# Substitutions in a minibinder against a bacterial cupin protein

The target is a bacterial cupin type-2 domain-containing protein.

Target sequence: MNKRRSFCSGFAVLLVSFTAMAQEQGVIKPQLLLSEIVQGMPRGEKQEVRVLTANFEPGDKTMLHTHRFPVTVYVLEGTFTLEMEGRDPVTVKAGQATTMPPFVKMTGYNRSKTDPLRLVLFNVSDPNAPYLDPVH

Starting minibinder, 86 residues: MSKQMLKNYINMLRLDKRNLSEEELEEMSRDILESLEGDESKEEAIELFDEALEEVGEEDDGSDDLSDEEYEELYEKMKAVAEELQ

Predicted complex (target, then binder):
Amino acid sequence: MNKRRSFCSGFAVLLVSFTAMAQEQGVIKPQLLLSEIVQGMPRGEKQEVRVLTANFEPGDKTMLHTHRFPVTVYVLEGTFTLEMEGRDPVTVKAGQATTMPPFVKMTGYNRSKTDPLRLVLFNVSDPNAPYLDPVH
Amino acid sequence: MSKQMLKNYINMLRLDKRNLSEEELEEMSRDILESLEGDESKEEAIELFDEALEEVGEEDDGSDDLSDEEYEELYEKMKAVAEELQ
Repeated sequence: MNKRRSFCSGFAVLLVSFTAMAQEQGVIKPQLLLSEIVQGMPRGEKQEVRVLTANFEPGDKTMLHTHRFPVTVYVLEGTFTLEMEGRDPVTVKAGQATTMPPFVKMTGYNRSKTDPLRLVLFNVSDPNAPYLDPVH
Repeated sequence: MSKQMLKNYINMLRLDKRNLSEEELEEMSRDILESLEGDESKEEAIELFDEALEEVGEEDDGSDDLSDEEYEELYEKMKAVAEELQ
């Protein structure tokens, strides 16, 4: 009579596998995407943090503008092309980031004719400062 | 400029409204609307703008900083500028 043998062994194997999977899933592995020393961060006692999303249809571009403080861009989907006056163009792909310097005239593009572009934009500014200034 | 870019600018104006004078807000709204490409009529520009505003409101997940009153004020200002364009 062998009723108490085979099923117990299978149950133990399942427990081991479950433990291994749970242990691997609990590891947090941060990845550095961008580290830049920037100029022009706000210096007051209080600052405002903004996080925005922006969506560009194929062929979309911004108006010509400046920022008063550094802006960080992270690309969720598509390819972002940044043209800045007096600088080489910058191309940022999905999963990558860059910074936009303050007081530089710039235009942001989705140059794809077919693919959407989705961005996350972060900045730290003086409280209530505008996000951008159009260039007339 | 596509409707999507107009929605991006509307969202930006919502964030900046607290700091802009009435005159500055009007100037920015005019610049945005004048950036529309093609031969849009005044009516087409207003309709595109109304659609963009409505879609922004529908896509809001409650993370927006603007009160209902502030949103309505921005809407009325931008609509008035759109009606002023020739």

Every structure here is predicted, and every effect on binding is computed from those structures rather than measured.

1. We begin with two substitutions in the binder, S2K and M12I. Ser2, in the opening loop, hydrogen-bonds to the target's Asp60, while Met12, on helix 1, rests against the target's Tyr131 and Leu132. This variant is predicted to bind more weakly, so the starting design remains the current lead. The model cannot place the variant reliably, which leaves no new contacts to inspect. Lysine may be too long to replace serine's hydrogen bond, or isoleucine, which branches next to the backbone, may fit poorly.

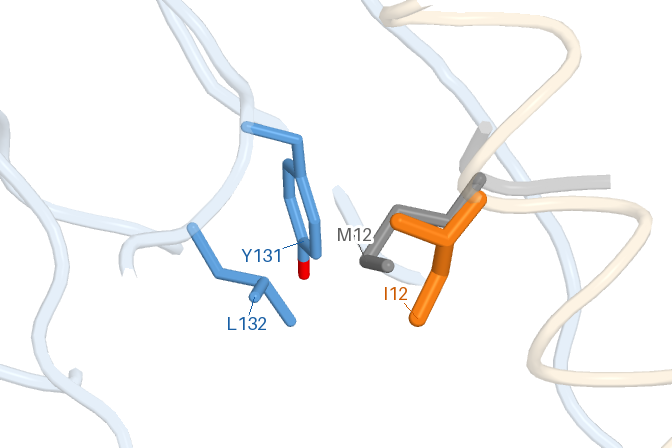
The binder's M12I substitution beside target Tyr131 and Leu132, with the old side chain in gray, the new one in orange and target residues in blue. These views use one predicted model apiece and draw its polar contacts as dashes; the text goes by what most predictions agree on, which may be fewer bonds.

2. Next come N8I and Y9L, neighbors on helix 1. Asn8 touches the target's Ala54 and hydrogen-bonds to the backbone of its Asn55, and Tyr9 lies against target Met63. By the model, this variant is far less likely to bind than the starting design, and it is dropped. No dependable complex emerges. Isoleucine has no side-chain group for hydrogen bonding, and leucine offers less surface than an aromatic ring, so either loss could matter.

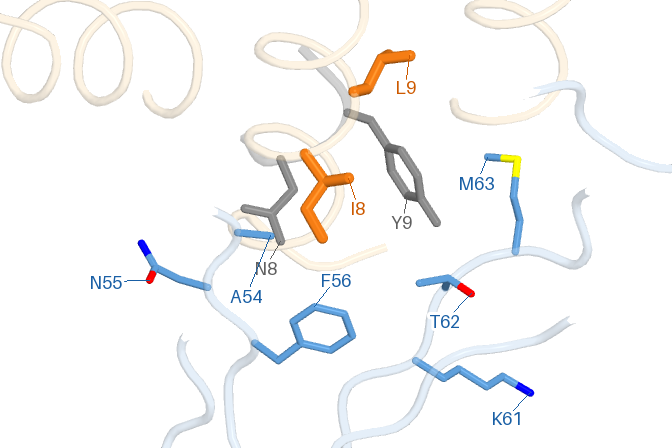
N8I and Y9L, laid onto the earlier design's pose, near target Ala54, Asn55 and Met63.

3. Now we combine M12L and D16M on helix 1 with E24W and D31N on helix 2. Met12 contacts target Tyr131 and Leu132. Asp16 forms a salt bridge with the target's Arg50, touches its Pro130 and hydrogen-bonds to its Tyr131 backbone. Glu24 has no consistent partner, and Asp31 hydrogen-bonds to target His136. The combination is predicted to bind more tightly and becomes the current lead. Leu12 keeps the same partners, while Met16 gives up the polar bonds and lies against target Arg50 and Pro130. Trp24 reaches the target's Pro130 and hydrogen-bonds to its Leu132 backbone, and Asn31 meets target Met63 and Pro134. Elsewhere, binder Met28 gains contact with target Leu132, and binder Asn8 loses target Ala54. Added nonpolar contact plausibly outweighs the lost polar bonds, though we cannot credit any one substitution.

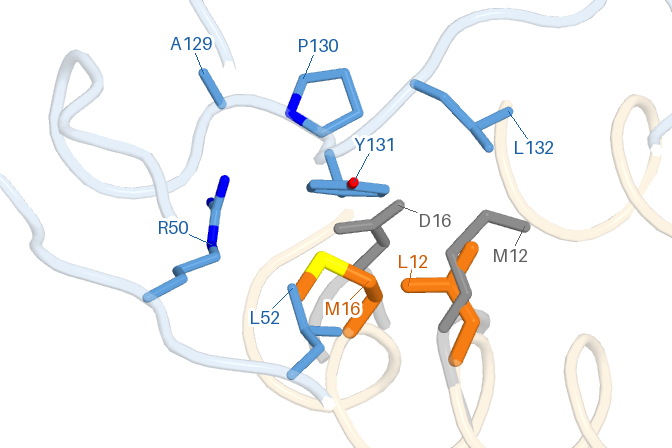
D16M and M12L, with target residues including Arg50, Pro130, Tyr131 and Leu132.

4. Consider M5I alone. Met5, on helix 1, nestles among the target's Phe56, Asp60, Lys61 and Thr62. The substitution is predicted to impair binding severely, and the current lead stands. The model finds no convincing placement for the variant. Both side chains are hydrophobic and similar in size, so shape is the likely issue: methionine's slender, flexible chain may go where a branched one cannot.

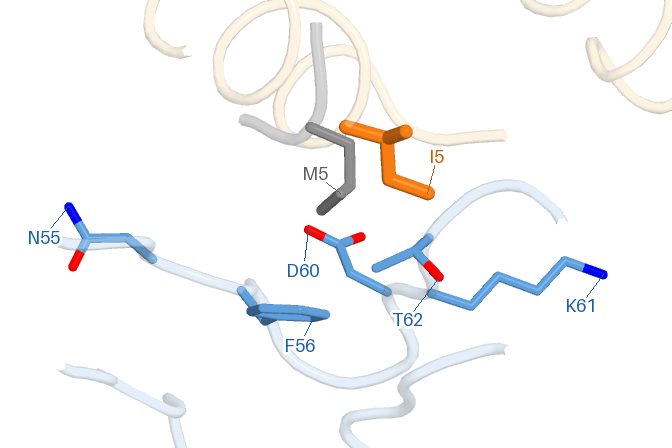
M5I among target residues including Phe56, Asp60, Lys61 and Thr62.

5. This variant changes two loop positions, with S2N and L20F. Ser2 makes its hydrogen bond to target Asp60, and Leu20 has no persistent contact with the target. Together the substitutions are expected to hurt badly, and neither is kept. The binding geometry is left uncertain. Asparagine might misplace the hydrogen bond, or phenylalanine's ring might crowd the loop between the first two helices.

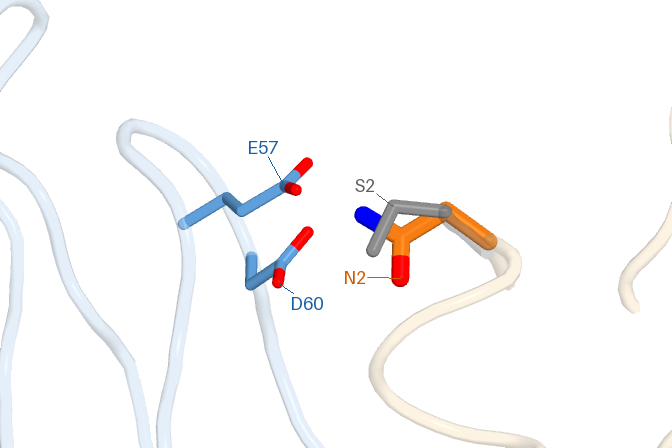
S2N, laid onto the earlier design's pose, beside target Glu57 and Asp60.

6. Back on helix 1, we have M5T with N8I. Met5 sits against target Phe56 and the stretch from Asp60 to Thr62, while Asn8 bonds to the target's Asn55 backbone. The variant is predicted to bind much more weakly than the current lead and is set aside. It has no trustworthy arrangement on the target. Threonine is probably too short and polar to stand in for methionine, and isoleucine again removes an amide, but their effects cannot be separated.

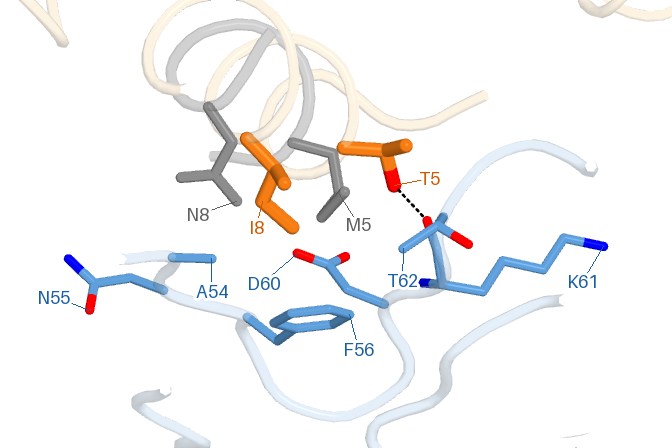
M5T and N8I, with target residues including Asn55, Phe56, Asp60 and Thr62.

7. Here is a single substitution, L20V, at the loop position where leucine makes no lasting target contact. It is predicted to improve binding, and the variant takes over as the current lead. Val20 now touches the target's Pro130, which binder Met16 and Trp24 also contact. Notice that a smaller side chain has gained a contact. Perhaps compact valine lets the loop settle against the proline ring.

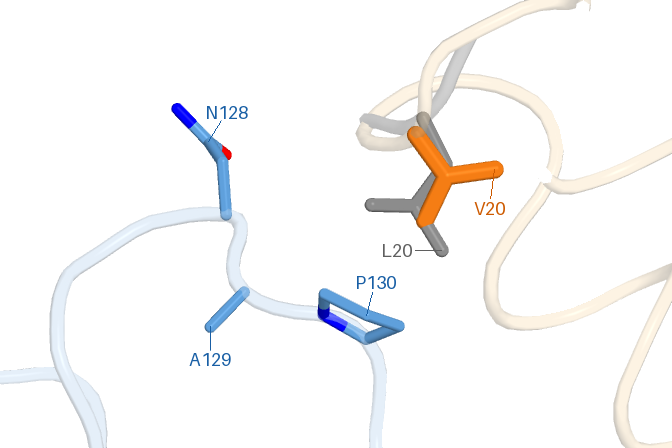
L20V beside target Asn128, Ala129 and Pro130.

8. We move to E37M on helix 2 and D50K on helix 3. Neither of these acidic binder residues has a regular partner on the target. The model finds this variant more likely to bind, so both substitutions enter the current lead. Met37 and Lys50 make no regular target contact either, so the contacts do not explain the gain. Reducing the charge of this very acidic binder might help indirectly, but that is conjecture.

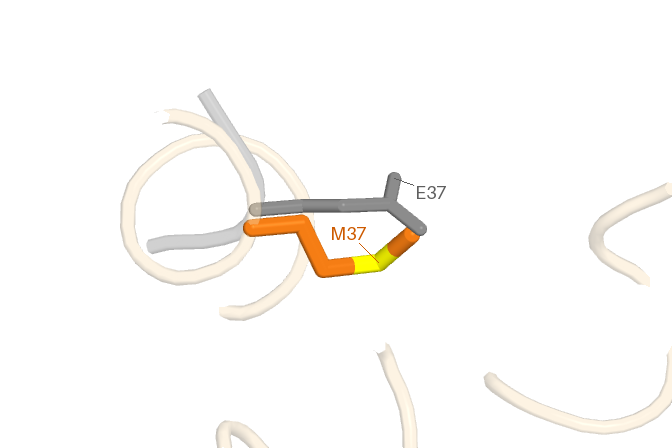
E37M, with no target residue close enough to be drawn.

9. Take Q4Y, L12F, N19Q and M28I together. On helix 1, Gln4 touches target Asn55 and Glu57, and Leu12 touches target Tyr131 and Leu132. In the current lead, the loop residue Asn19 meets target Asn128, and Met28 on helix 2 spans target Leu132 and Pro134. Much weaker binding is predicted, and the set is discarded. With no reliable structure to read, we can only suspect that the new aromatic rings crowd the interface or that isoleucine lacks methionine's reach.

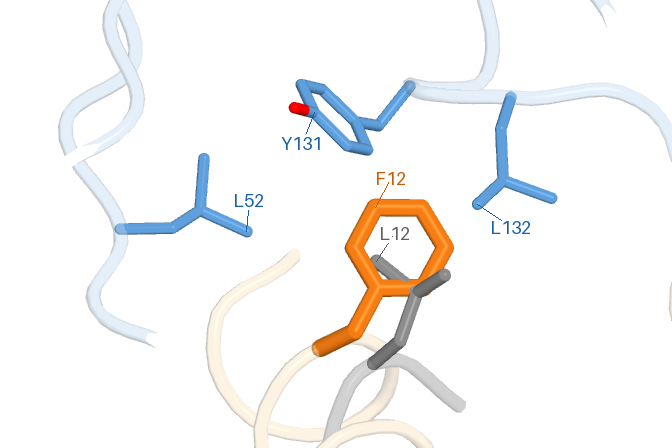
L12F beside target Leu52, Tyr131 and Leu132.

10. The next variant pairs M5H with W24N. Met5 lies against target Phe56, Asp60 and Thr62, while Trp24 contacts the target's Pro130 and bonds to its Leu132 backbone. The pair is expected to hurt greatly, leaving the current lead in place. The model does not settle on a bound position. Histidine puts a rigid, polar ring in place of a flexible chain, and asparagine gives up tryptophan's broad surface, so both helices may lose their fit.

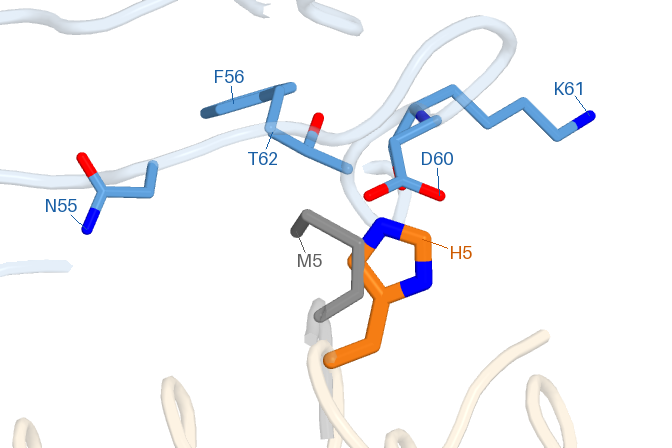
M5H, laid onto the earlier design's pose, near target Phe56, Asp60 and Thr62.

11. Now look at N19L and E34S. Asn19 touches target Asn128 from the loop, and Glu34, on helix 2, hydrogen-bonds to target His136. This variant is far less likely to bind, by the model, and goes no further. Its contacts cannot be assigned with confidence. Serine may be too short to reach the histidine, or leucine may sit awkwardly beside the target's asparagine.

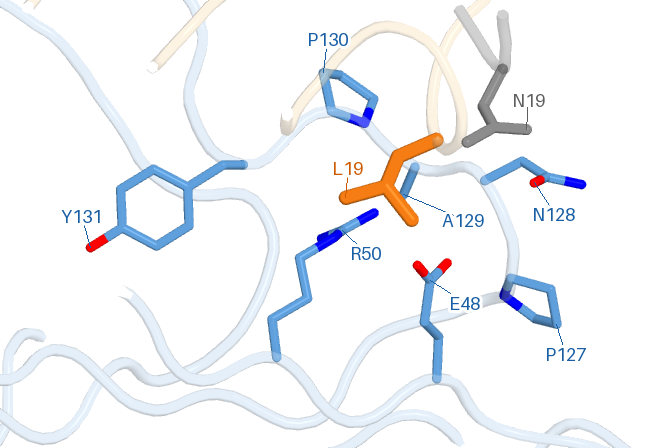
N19L, laid onto the earlier design's pose, with target residues including Arg50, Asn128 and Pro130.

12. We turn to M5L alone, replacing the methionine that contacts target Phe56, Asp60 and Thr62. The variant is predicted to bind far more weakly, so Met5 stays. No credible complex is obtained. Leucine is often a mild replacement for methionine, and it was accommodated at binder position 12. Taken with M5I, this result suggests that position 5 needs a long, unbranched chain as well as hydrophobicity.

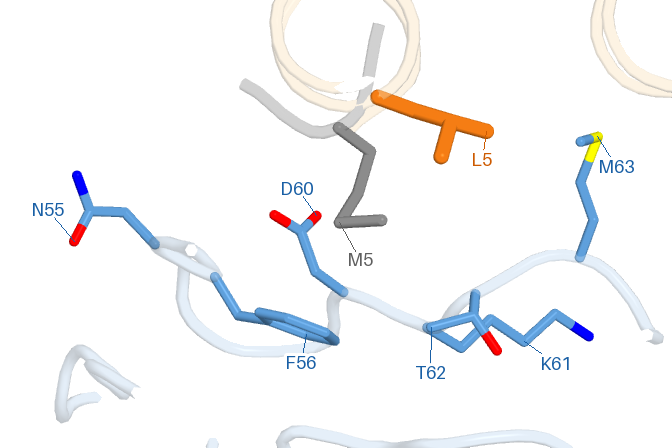
M5L, laid onto the earlier design's pose, near target Phe56, Asp60 and Thr62.

13. Here M5D accompanies M28F, N31F and I32Y on helix 2. Met5 occupies its site beside target Phe56. Met28 contacts target Leu132 and Pro134, Asn31 contacts target Met63 and Pro134, and Ice32's place is beside that same Met63. These substitutions are predicted to impair binding heavily, and the current lead is unchanged. The variant's placement is unresolved. A charge at a largely nonpolar contact is probably costly, and the clustered aromatic rings may overfill the face of helix 2. Since losing Met5 could suffice, we learn little about the rings.

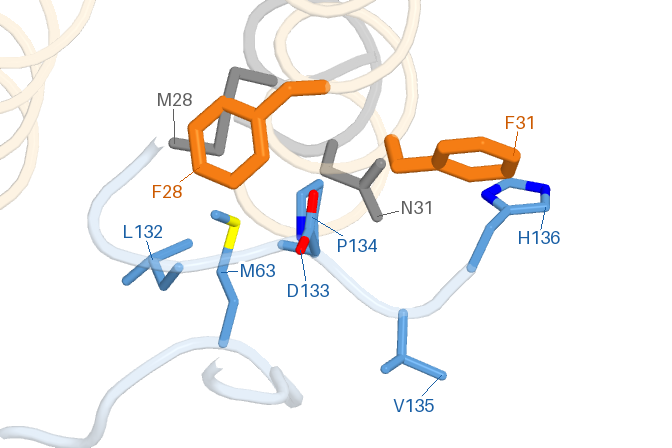
M28F and N31F, laid onto the earlier design's pose, near target Met63, Leu132 and Pro134.

14. Another combination is M1I, M5Y, L12Q and N19Y. At the binder's tip, Met1 touches target Met63. Met5 meets target Phe56, Asp60 and Thr62, Leu12 meets target Tyr131 and Leu132, and Asn19 meets target Asn128. The model makes binding much less likely, and nothing is carried forward. It offers no clear picture of the interface. Tyrosine may be too bulky at position 5 and glutamine too polar at position 12, though no single cause is isolated.

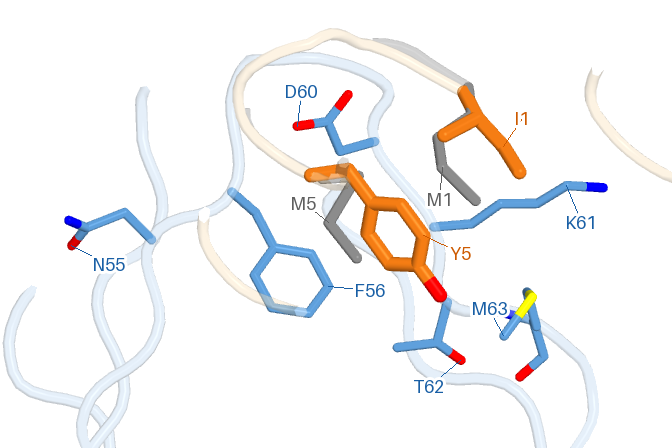
M5Y and M1I, laid onto the earlier design's pose, near target Phe56, Asp60, Thr62 and Met63.

15. Next we have Q4T and N19A. Gln4 lies along target Asn55 and Glu57, and Asn19 lies beside target Asn128. Predicted binding is about the same, so the current lead is retained. Thr4 keeps both partners and adds a hydrogen bond to target Glu57, while Ala19 still touches target Asn128. Binder Asn8 regains target Ala54, but binder Met5 loses target Thr62. The gains and losses may cancel, and an extra hydrogen bond need not help when water can supply one too.

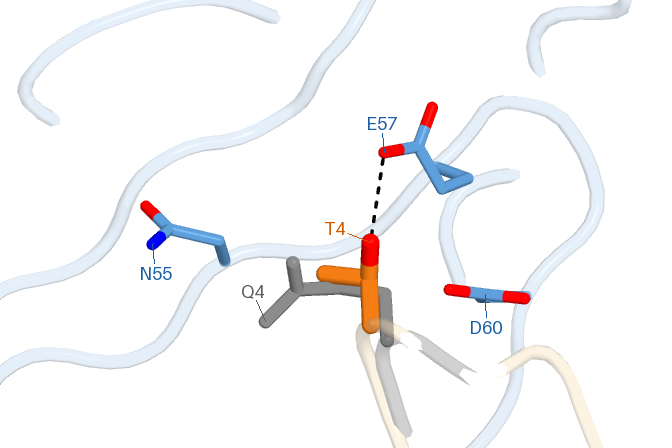
Q4T beside target Asn55, Glu57 and Asp60.

16. The substitution K17Y changes a helix 1 lysine that has no sustained contact with the target. It is expected to make little difference and is not adopted. Tyr17 also finds no steady partner, which probably explains why such a large change in chemistry passes with so little effect.

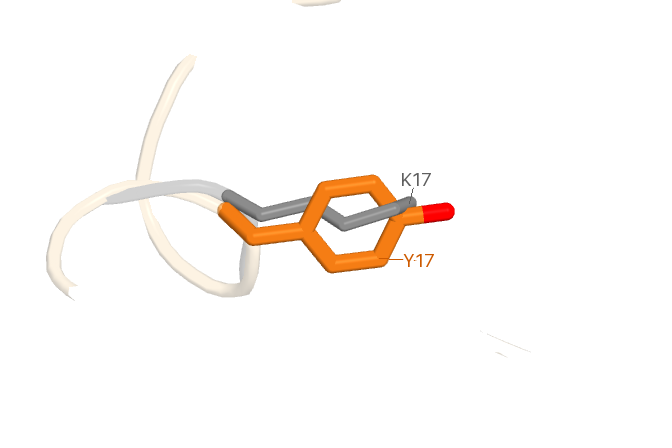
K17Y, with no target residue near enough to be drawn.

17. Now we pair N8H with V20I. Asn8 hydrogen-bonds to the target's Asn55 backbone, and Val20 rests on target Pro130. The variant is predicted to bind much more weakly, and the current lead holds. The model cannot position it with any assurance. Histidine may not reproduce the amide's bonding geometry, or isoleucine's extra carbon may crowd the loop.

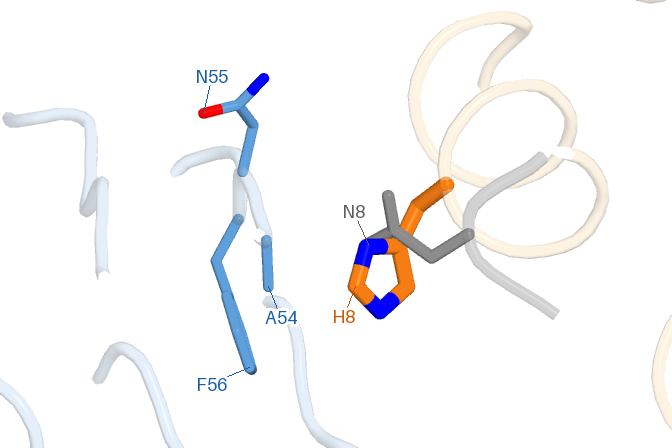
N8H beside target Ala54, Asn55 and Phe56.

The best design overall is variant 8, which carries M12L, D16M, L20V, E24W, D31N, E37M and D50K. It is predicted to bind far more tightly than the starting design, and its interface is modeled with confidence.

Final sequence: MSKQMLKNYINLLRLMKRNVSEEWLEEMSRNILESLMGDESKEEAIELFKEALEEVGEEDDGSDDLSDEEYEELYEKMKAVAEELQ

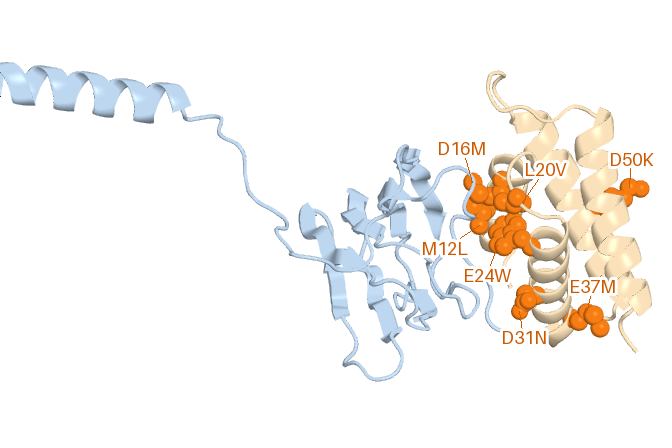
The whole final complex, with the target in pale blue, the binder in pale orange and the side chains that differ from the start as orange spheres.

So what does this target want from a binder? Most clearly, the predictions favor methionine at binder position 5, against target Phe56, Asp60 and Thr62, where even leucine or isoleucine is expected to hurt greatly. Nearby, they favor keeping the small hydrogen-bonding residues Ser2 and Asn8 for the target's Asp60 and Asn55 backbone, although these were changed only alongside other positions.

Along the target's stretch from Pro130 to Pro134, the predictions favor a largely nonpolar binder surface made of Leu12, Met16, Val20, Trp24 and Met28, with the tryptophan also bonding to the target's backbone. Of these, only the compact Val20 shows its benefit in isolation. Binder Met1, Tyr9, Asn31, Ile32 and Ser35 gather around target Met63, with Tyr9 also bonding to its backbone, and binder Glu34 reaches target His136.

Binder positions 4 and 19 appear to tolerate smaller side chains, and position 17 accepts tyrosine. Met37 and Lys50 in the binder are favored as a pair, for reasons the contacts do not reveal. Above all, the predictions advise against replacing Met5. More tentatively, they disfavor removing the short hydrogen-bonding side chains near it, or adding bulk at positions that already fit against the target.